The target was a SnoaL-like domain-containing protein.

Target sequence: MTNTGAAWLERYVRAWETNDPADIAEVFSEDAVYDYRPDGSDSVTGRDAIAADWAAEGDEPGTWTFEGSVLTESPGLVVVQGITRYPGHADYDNLWVVRLDDDGRATRFTEWCTERAG

Starting nanobody, numbered sequentially along the chain: QVQLQESGGGLVQAGGSLRLSCAASGSVTAIFSAGWYRQAPGKLRELVAAIAPRRLRDYADSVKGRFTISRDNAKNTVYLQMNSLKAEDTAVYYCNADLDVGGRALDYWGQGTQVTVSS

A model of the two together, with the target as the first chain:
């Protein structure tokens, strides 16, 4: 399925590796909302704005690794659980709640991100 | 030679705003995380704001809603936007950053910038 959670996750990780607007466009719908915080206190609306933020604040290629998978999914909803590692610095637990449109792009992405104790 | 340099401090009226900058120079691959700390005379240095990957942000309770930390990786720079400044915000502000320097994790401090808020 071209719009399954695993396929979406692969596109997300590729965009994360490249920070390329063309790759980001395969991940997010035009009017997508990216919630960096689950309480809505830091959100970015629009695919172009998301791409601009990734250009300014995105992780530098080669400085991180990600181990994650789809924890559960249903029509239009994907939950991803993973660990992001920054070697020498810190590791983070990730939980992503992702709403997908019929084209398999995220219309809303919400991140819970918690620093691991060690 | 890697350095962190703060700028943007100065004298400002209560209720005013300042924007502090912390620029990392040298052979820096990335800023992993950064924080702004402040120290007033006779007090311990305290965390004001921190930023980490995935725009994780943390703020001291005394500055929540007034201060915003951000960064621009292309400039290797971290910012602290300080709004609605109060006399109690008077302090030397220090930048601290965990940097990725050629694959090595290295922690650096800036020399500090004075912020003085007049009543």

All structures and binding outcomes described here were computed, and none rests on an experimental measurement.

The first candidate combined Phe32 to Trp, Arg55 to Tyr and Ala105 to Asn, yielding a far looser predicted binder than the starting parent sequence. No reliable complex emerged. In the parent, Phe32 (CDR1) lay against the target's Tyr86, His89, Ala90 and Tyr92, Arg55 (CDR2) formed salt bridges with target Asp42 and Asp53, and Ala105 (CDR3) met target Gly88 and His89. Tyrosine could not have kept those salt bridges, although the loss could not be assigned to one mutation.

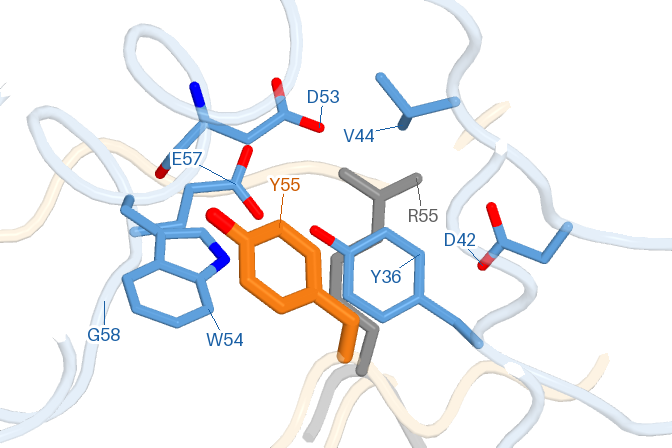
Arg55 to Tyr near target Tyr36, Asp42, Asp53 and Glu57, with the old side chain gray, the new one orange and target residues blue. Only one of the repeated predictions is pictured each time, with dashes for its possible hydrogen bonds; the text goes by what most predictions agree on, which may be fewer bonds.

As for Arg54 to Gly in CDR2, predicted binding was weaker. The arginine had hydrogen-bonded to the target's Tyr12 and Tyr34, paired with Glu111 and rested against Cys113. Glycine only grazed the target, suggesting that this site needed a side chain to fill it. A new backbone hydrogen bond between framework Arg71 and target Glu57 did not compensate.

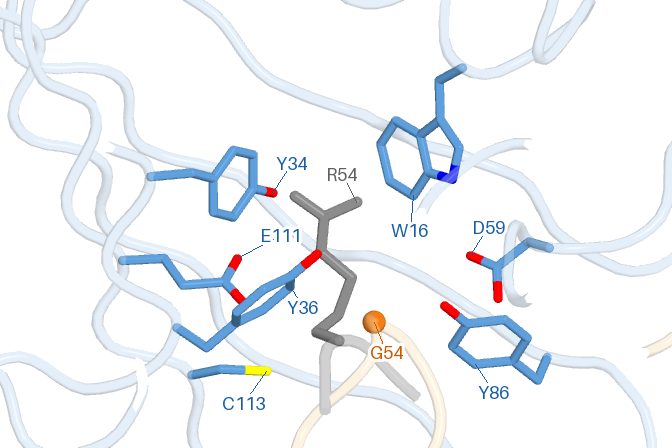
Arg54 to Gly, with target Tyr34, Tyr86, Glu111 and Cys113.

With Pro53 to Met, Arg54 to Val, Leu56 to Val and Arg57 to Lys, all in CDR2, the binder was predicted to bind less tightly. It shifted on the target. Val54 reached target Trp16, Thr84 and Tyr86 but lacked the arginine's polar contacts, and positions 53 and 56 both left target Tyr92. Lys57 preserved salt bridges to target Asp42 and Glu57, whereas the unchanged Arg55 lost both of its own.

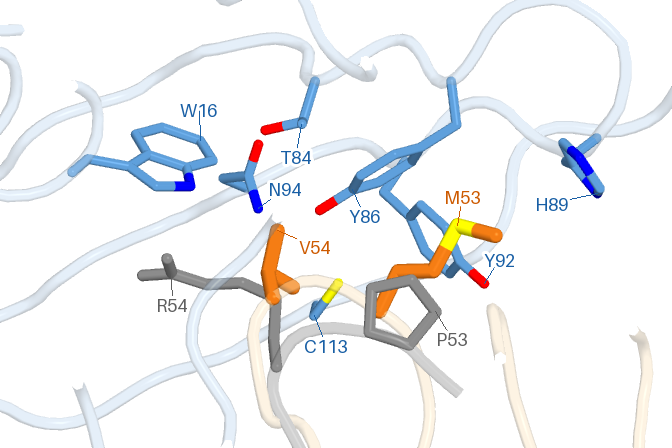
Arg54 to Val and Pro53 to Met, with target Trp16, Thr84, Tyr86 and Tyr92.

Ala30 to Gly, Phe32 to His, Leu56 to Thr and Asp98 to Gln together yielded a much looser predicted binder, for which no dependable placement was found. The first three mutations reduced nonpolar surface that had met target Glu60, the Tyr86 to Tyr92 segment and Tyr92, respectively, which may have contributed. Asp98 (CDR3) had only brushed target His89.

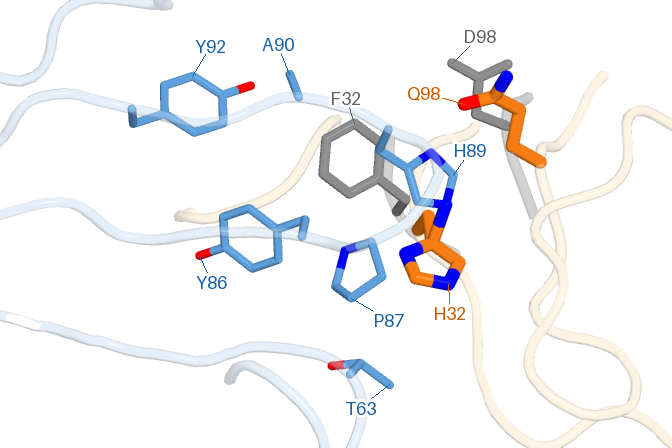
Phe32 to His and Asp98 to Gln, with target Tyr86, His89 and Tyr92.

For Phe32 to Tyr, Asp100 to Asn and Arg104 to Gly, the prediction was tighter binding, and this candidate became the parent sequence. Tyr32 kept its ring against the target's Tyr86 and His89 and gained a hydrogen bond to the backbone of Thr63, a loop residue that the binder's Ala30 now also contacted. The two CDR3 positions made at most glancing contacts. The added hydroxyl was thus a plausible source of the gain, though it was not tested alone.

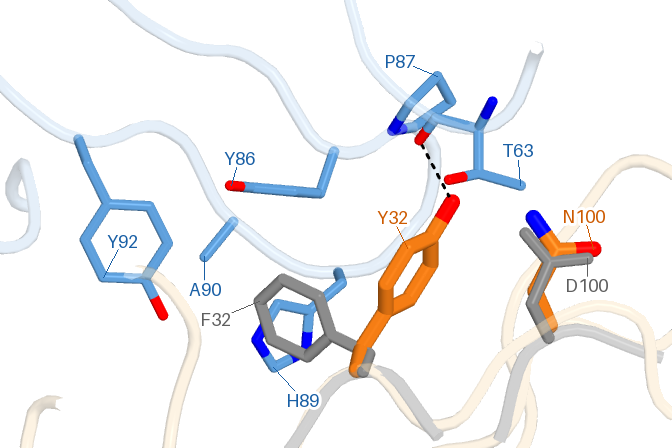
Phe32 to Tyr and Asp100 to Asn, with target Thr63, Tyr86 and His89.

With Thr29 to Ile, Leu56 to Met, Leu106 to Tyr and Asp107 to Asn, the modelled binder appeared to bind more tightly, and all four were carried forward. Met56 retained leucine's contacts with target Arg37 and Tyr92 and also reached Cys113, as its longer, flexible side chain might allow. Ile29 (CDR1) engaged target Thr63 less than threonine had, the binder's Ala105 lost target His89, and CDR3 positions 106 and 107 made no lasting contact. The interface therefore only partly explained the gain.

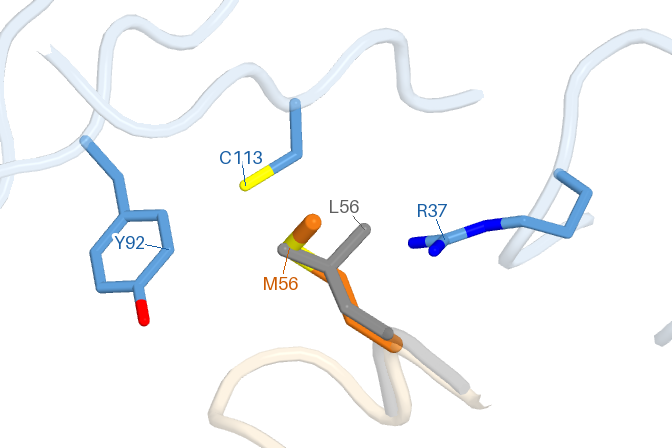
Leu56 to Met, with target Arg37, Tyr92 and Cys113.

Tyr32 to Arg, applied alone, yielded a far looser predicted binder with no credible docked structure. A flexible, charged side chain was presumably a poor substitute for a ring that had both lain against target Tyr86 and His89 and bonded to the Thr63 backbone.

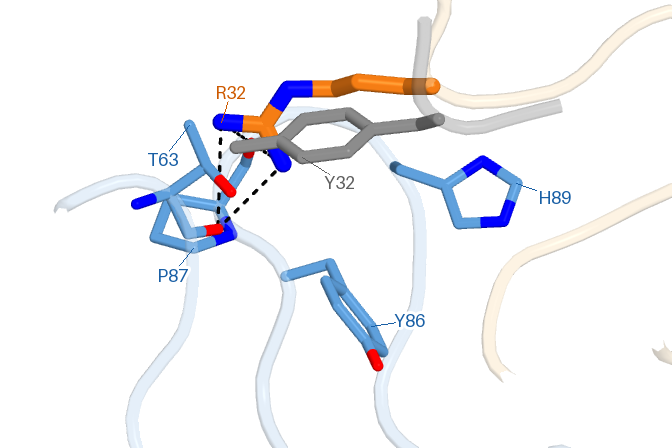
Tyr32 to Arg, with target Thr63, Tyr86, Pro87 and His89.

In the case of Ser33 to Ala in CDR1, predicted binding was tighter, and the candidate became the parent sequence. Both residues only skimmed target His89. Elsewhere, the binder's Arg57 gained a backbone hydrogen bond to target Arg37, while Met56 lost contact with that residue. Direct contacts did not account for the improvement, which may have reflected loop conformation.

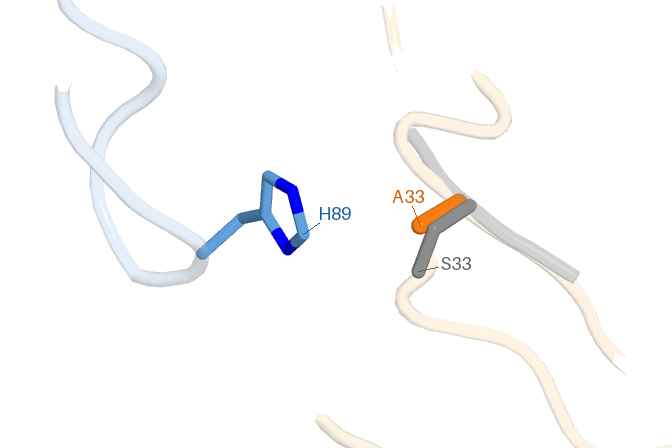
Ser33 to Ala, with target His89.

With Pro53 to Ser, Arg54 to Ile and Asp98 to Ile, the binder was expected to bind far less tightly. It changed position, and Ile54 left the site around target Glu111 for Tyr36, Asp53, Trp54 and Glu57. Ser53 hydrogen-bonded to target Tyr86 but gave up proline's contacts with His89 and Tyr92. Ile98 could not keep the hydrogen bond that Asp98 made to target His89 in this parent, and the binder's Tyr32 lost its bond to target Thr63.

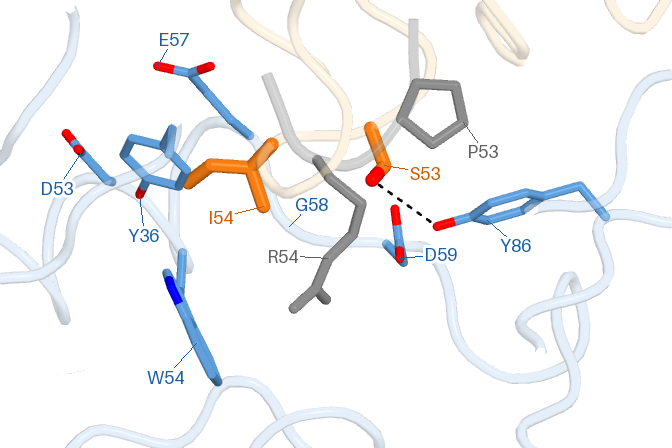
Arg54 to Ile and Pro53 to Ser, with target Tyr36, Asp53, Trp54, Glu57 and Tyr86.

Arg54 to Phe yielded a binder predicted to be about equivalent to the parent sequence, which was retained. The hydrogen bonds to target Tyr12 and Tyr34 and the salt bridge to Glu111 disappeared. The ring, however, kept contact with target Trp16, Glu111 and Cys113 and added Thr84, Tyr86 and Tyr92. Set beside the glycine result, this suggested that close packing in this aromatic-rich site could stand in for charge pairing.

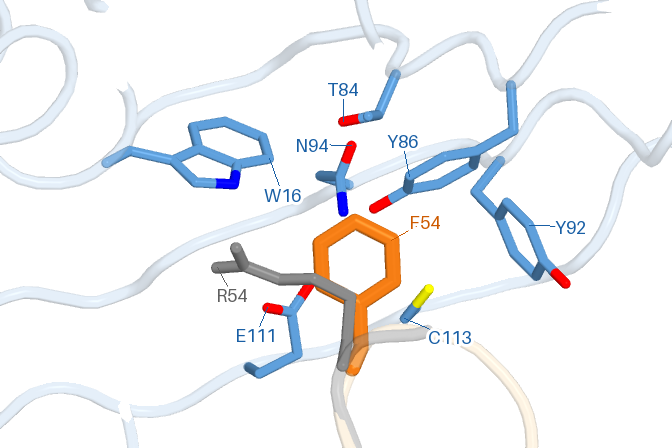
Arg54 to Phe, with target Trp16, Thr84, Tyr86, Tyr92, Glu111 and Cys113.

As for Pro53 to Ala, computed binding was much weaker. Alanine still met target Tyr86 and Tyr92 but not His89, and the binder's Ala105 lost its backbone hydrogen bond with target Pro87. These changes seemed small for so large an effect, so proline may also have served to hold CDR2 in shape.

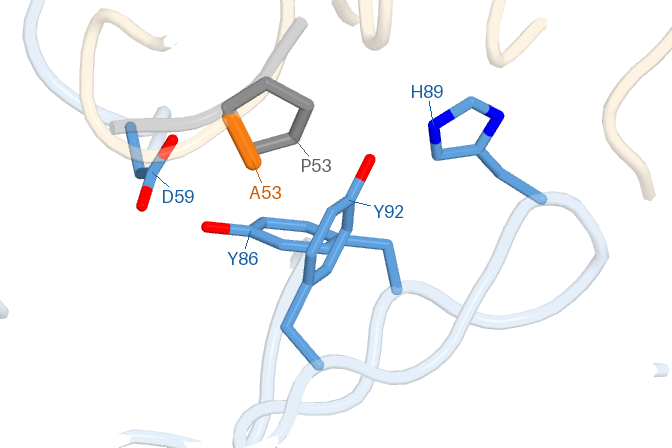
Pro53 to Ala, with target Tyr86, His89 and Tyr92.

With Tyr32 to Trp, Arg57 to Phe, Gly103 to Arg and Gly104 to Ser, the modelled binder appeared to bind far less tightly. Trp32 lay along target Tyr86, His89, Ala90 and Tyr92 without bonding to Thr63, and the binder's Pro53 lost target His89 and Tyr92, perhaps displaced by the larger ring. Phe57 gave up the salt bridge to target Glu57 and the backbone bond to Arg37. Neither new CDR3 residue engaged the target.

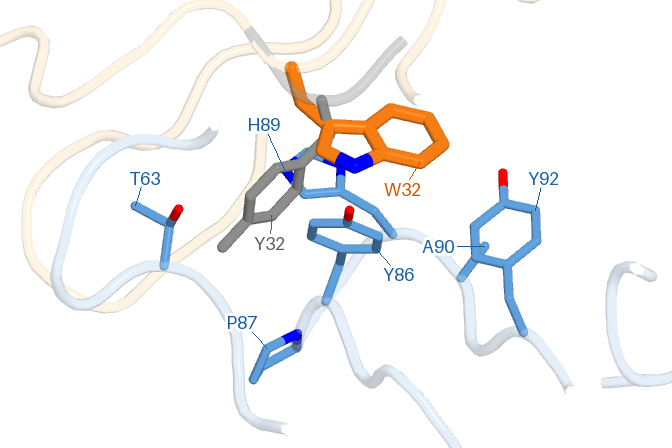
Tyr32 to Trp, with target Thr63, Tyr86, His89, Ala90 and Tyr92.

Ala30 to Asn, Ala52 to Tyr, Met56 to Tyr and Arg57 to Trp yielded a much looser predicted binder. Tyr56 met target Arg37 in place of Tyr92 and Cys113, and Trp57 forfeited the salt bridge to target Glu57 for only marginal contacts. Tyr52 (CDR2) remained peripheral, while Asn30 added contact with target Glu60. The extra aromatic bulk in CDR2 apparently found little to fill, though no mutation was isolated.

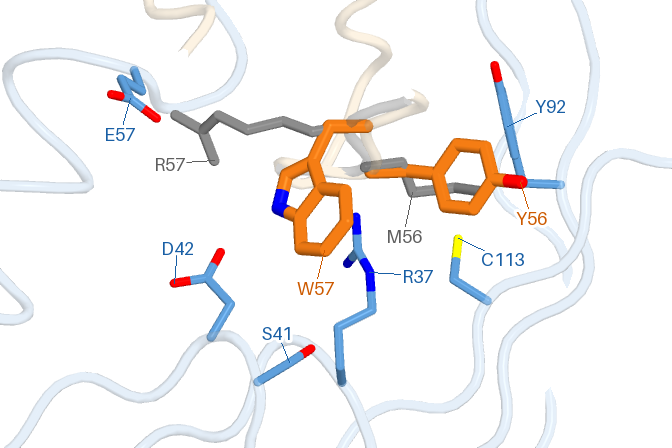
Met56 to Tyr and Arg57 to Trp, with target Arg37, Asp42, Glu57, Tyr92 and Cys113.

For Ala105 to Tyr, the prediction was far weaker binding. Alanine had sat against target Gly88, sharing a backbone hydrogen bond with Pro87. Tyrosine contacted target His89 instead, and the binder's Ala30 and Tyr32 both came away from target Thr63. The large ring probably prevented a close approach to this target loop and disturbed CDR1 in turn.

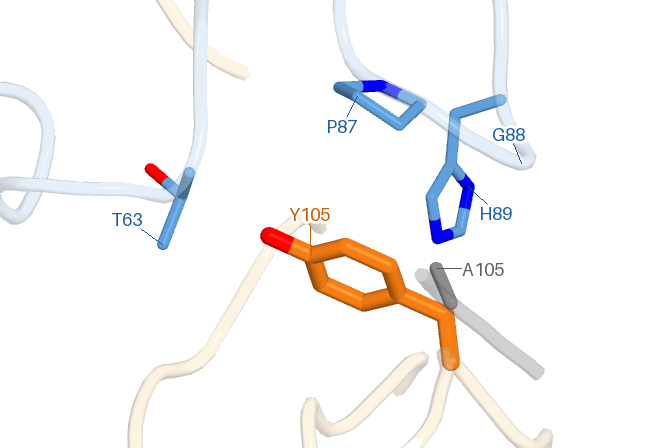
Ala105 to Tyr, with target Thr63, Pro87, Gly88 and His89.

With Ala30 to Pro, Pro53 to Val and Asp98 to Gly, the binder was predicted to bind far less tightly and could not be placed reliably. The replaced residues had contacted target Thr63, fitted against Tyr86, His89 and Tyr92, and hydrogen-bonded to His89, respectively. Removing Pro53 might have sufficed, given the alanine result.

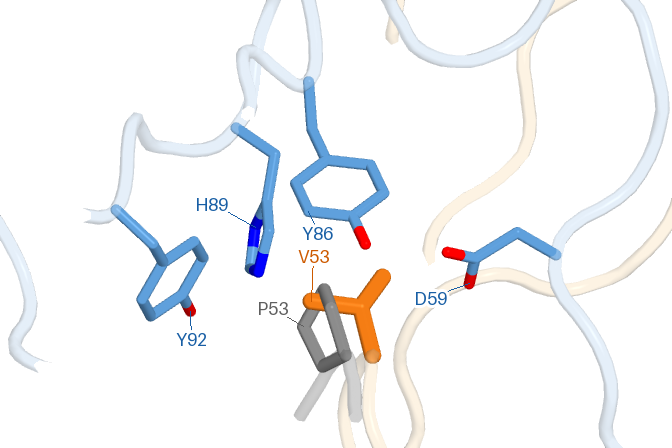
Pro53 to Val, with target Tyr86, His89 and Tyr92.

Tyr32 to Arg, Arg54 to Tyr, Arg57 to Gly and Gly103 to Ala yielded a far looser predicted binder, again without a trustworthy complex. The side chains bonding to target Thr63, Glu111 and Glu57 were all replaced. Because Tyr32 to Arg had been comparably damaging alone, the candidate said little about tyrosine at position 54.

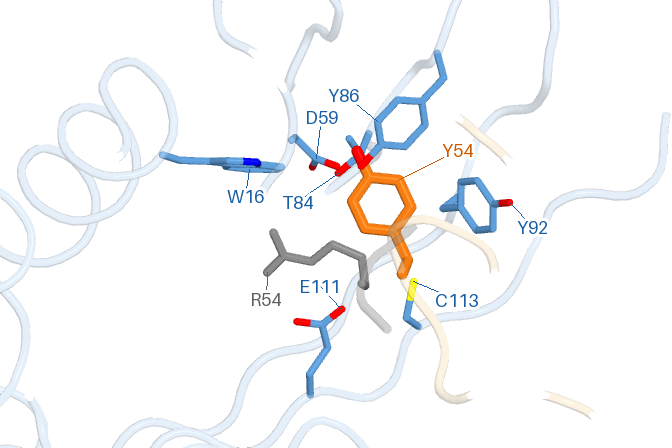
Arg54 to Tyr, laid onto the parent's pose, with target Trp16, Tyr86, Tyr92, Glu111 and Cys113.

The best design overall was the parent sequence established by Ser33 to Ala, which also carried Ile29, Tyr32, Met56, Asn100, Gly104, Tyr106 and Asn107. It had a confidently modelled interface and was predicted to bind far more tightly than the starting nanobody.

Final sequence: QVQLQESGGGLVQAGGSLRLSCAASGSVIAIYAAGWYRQAPGKLRELVAAIAPRRMRDYADSVKGRFTISRDNAKNTVYLQMNSLKAEDTAVYYCNADLNVGGGAYNYWGQGTQVTVSS

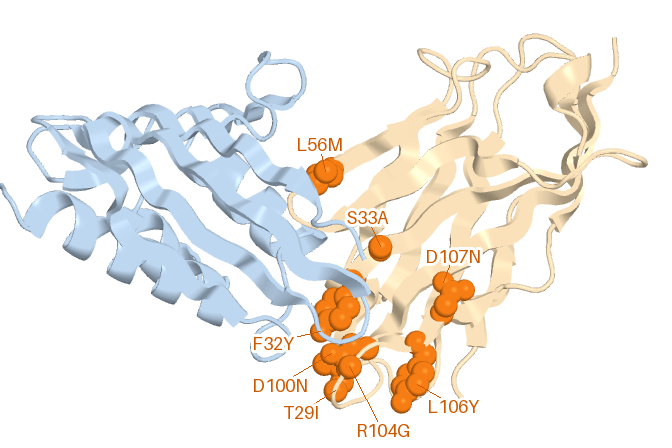
The final complex, with the target pale blue, the binder pale orange and side chains differing from the start as orange spheres.

Overall, the predictions favored a binder with Tyr32 and Pro53 against the target's Tyr86 and His89, the tyrosine also reaching the Thr63 backbone. Binder position 54 needed to fill the site near target Trp16, Glu111 and Cys113, which arginine and phenylalanine did about equally well. The favored design had a flexible, nonpolar Met56 against target Tyr92 and Cys113, and positively charged Arg55 and Arg57 facing target Asp42, Asp53 and Glu57, although these three positions were only varied in combinations. Small residues at 33 and 105, Asp98 bonded to target His89, and the unvaried framework Arg71 and Asn73 beside target Ala56 and Glu57 completed the arrangement. The clearest changes to avoid in the binder were arginine at 32, alanine at 53, glycine at 54 and tyrosine at 105, and every candidate that removed the positive charge at 55 or 57 was also predicted to bind far more weakly.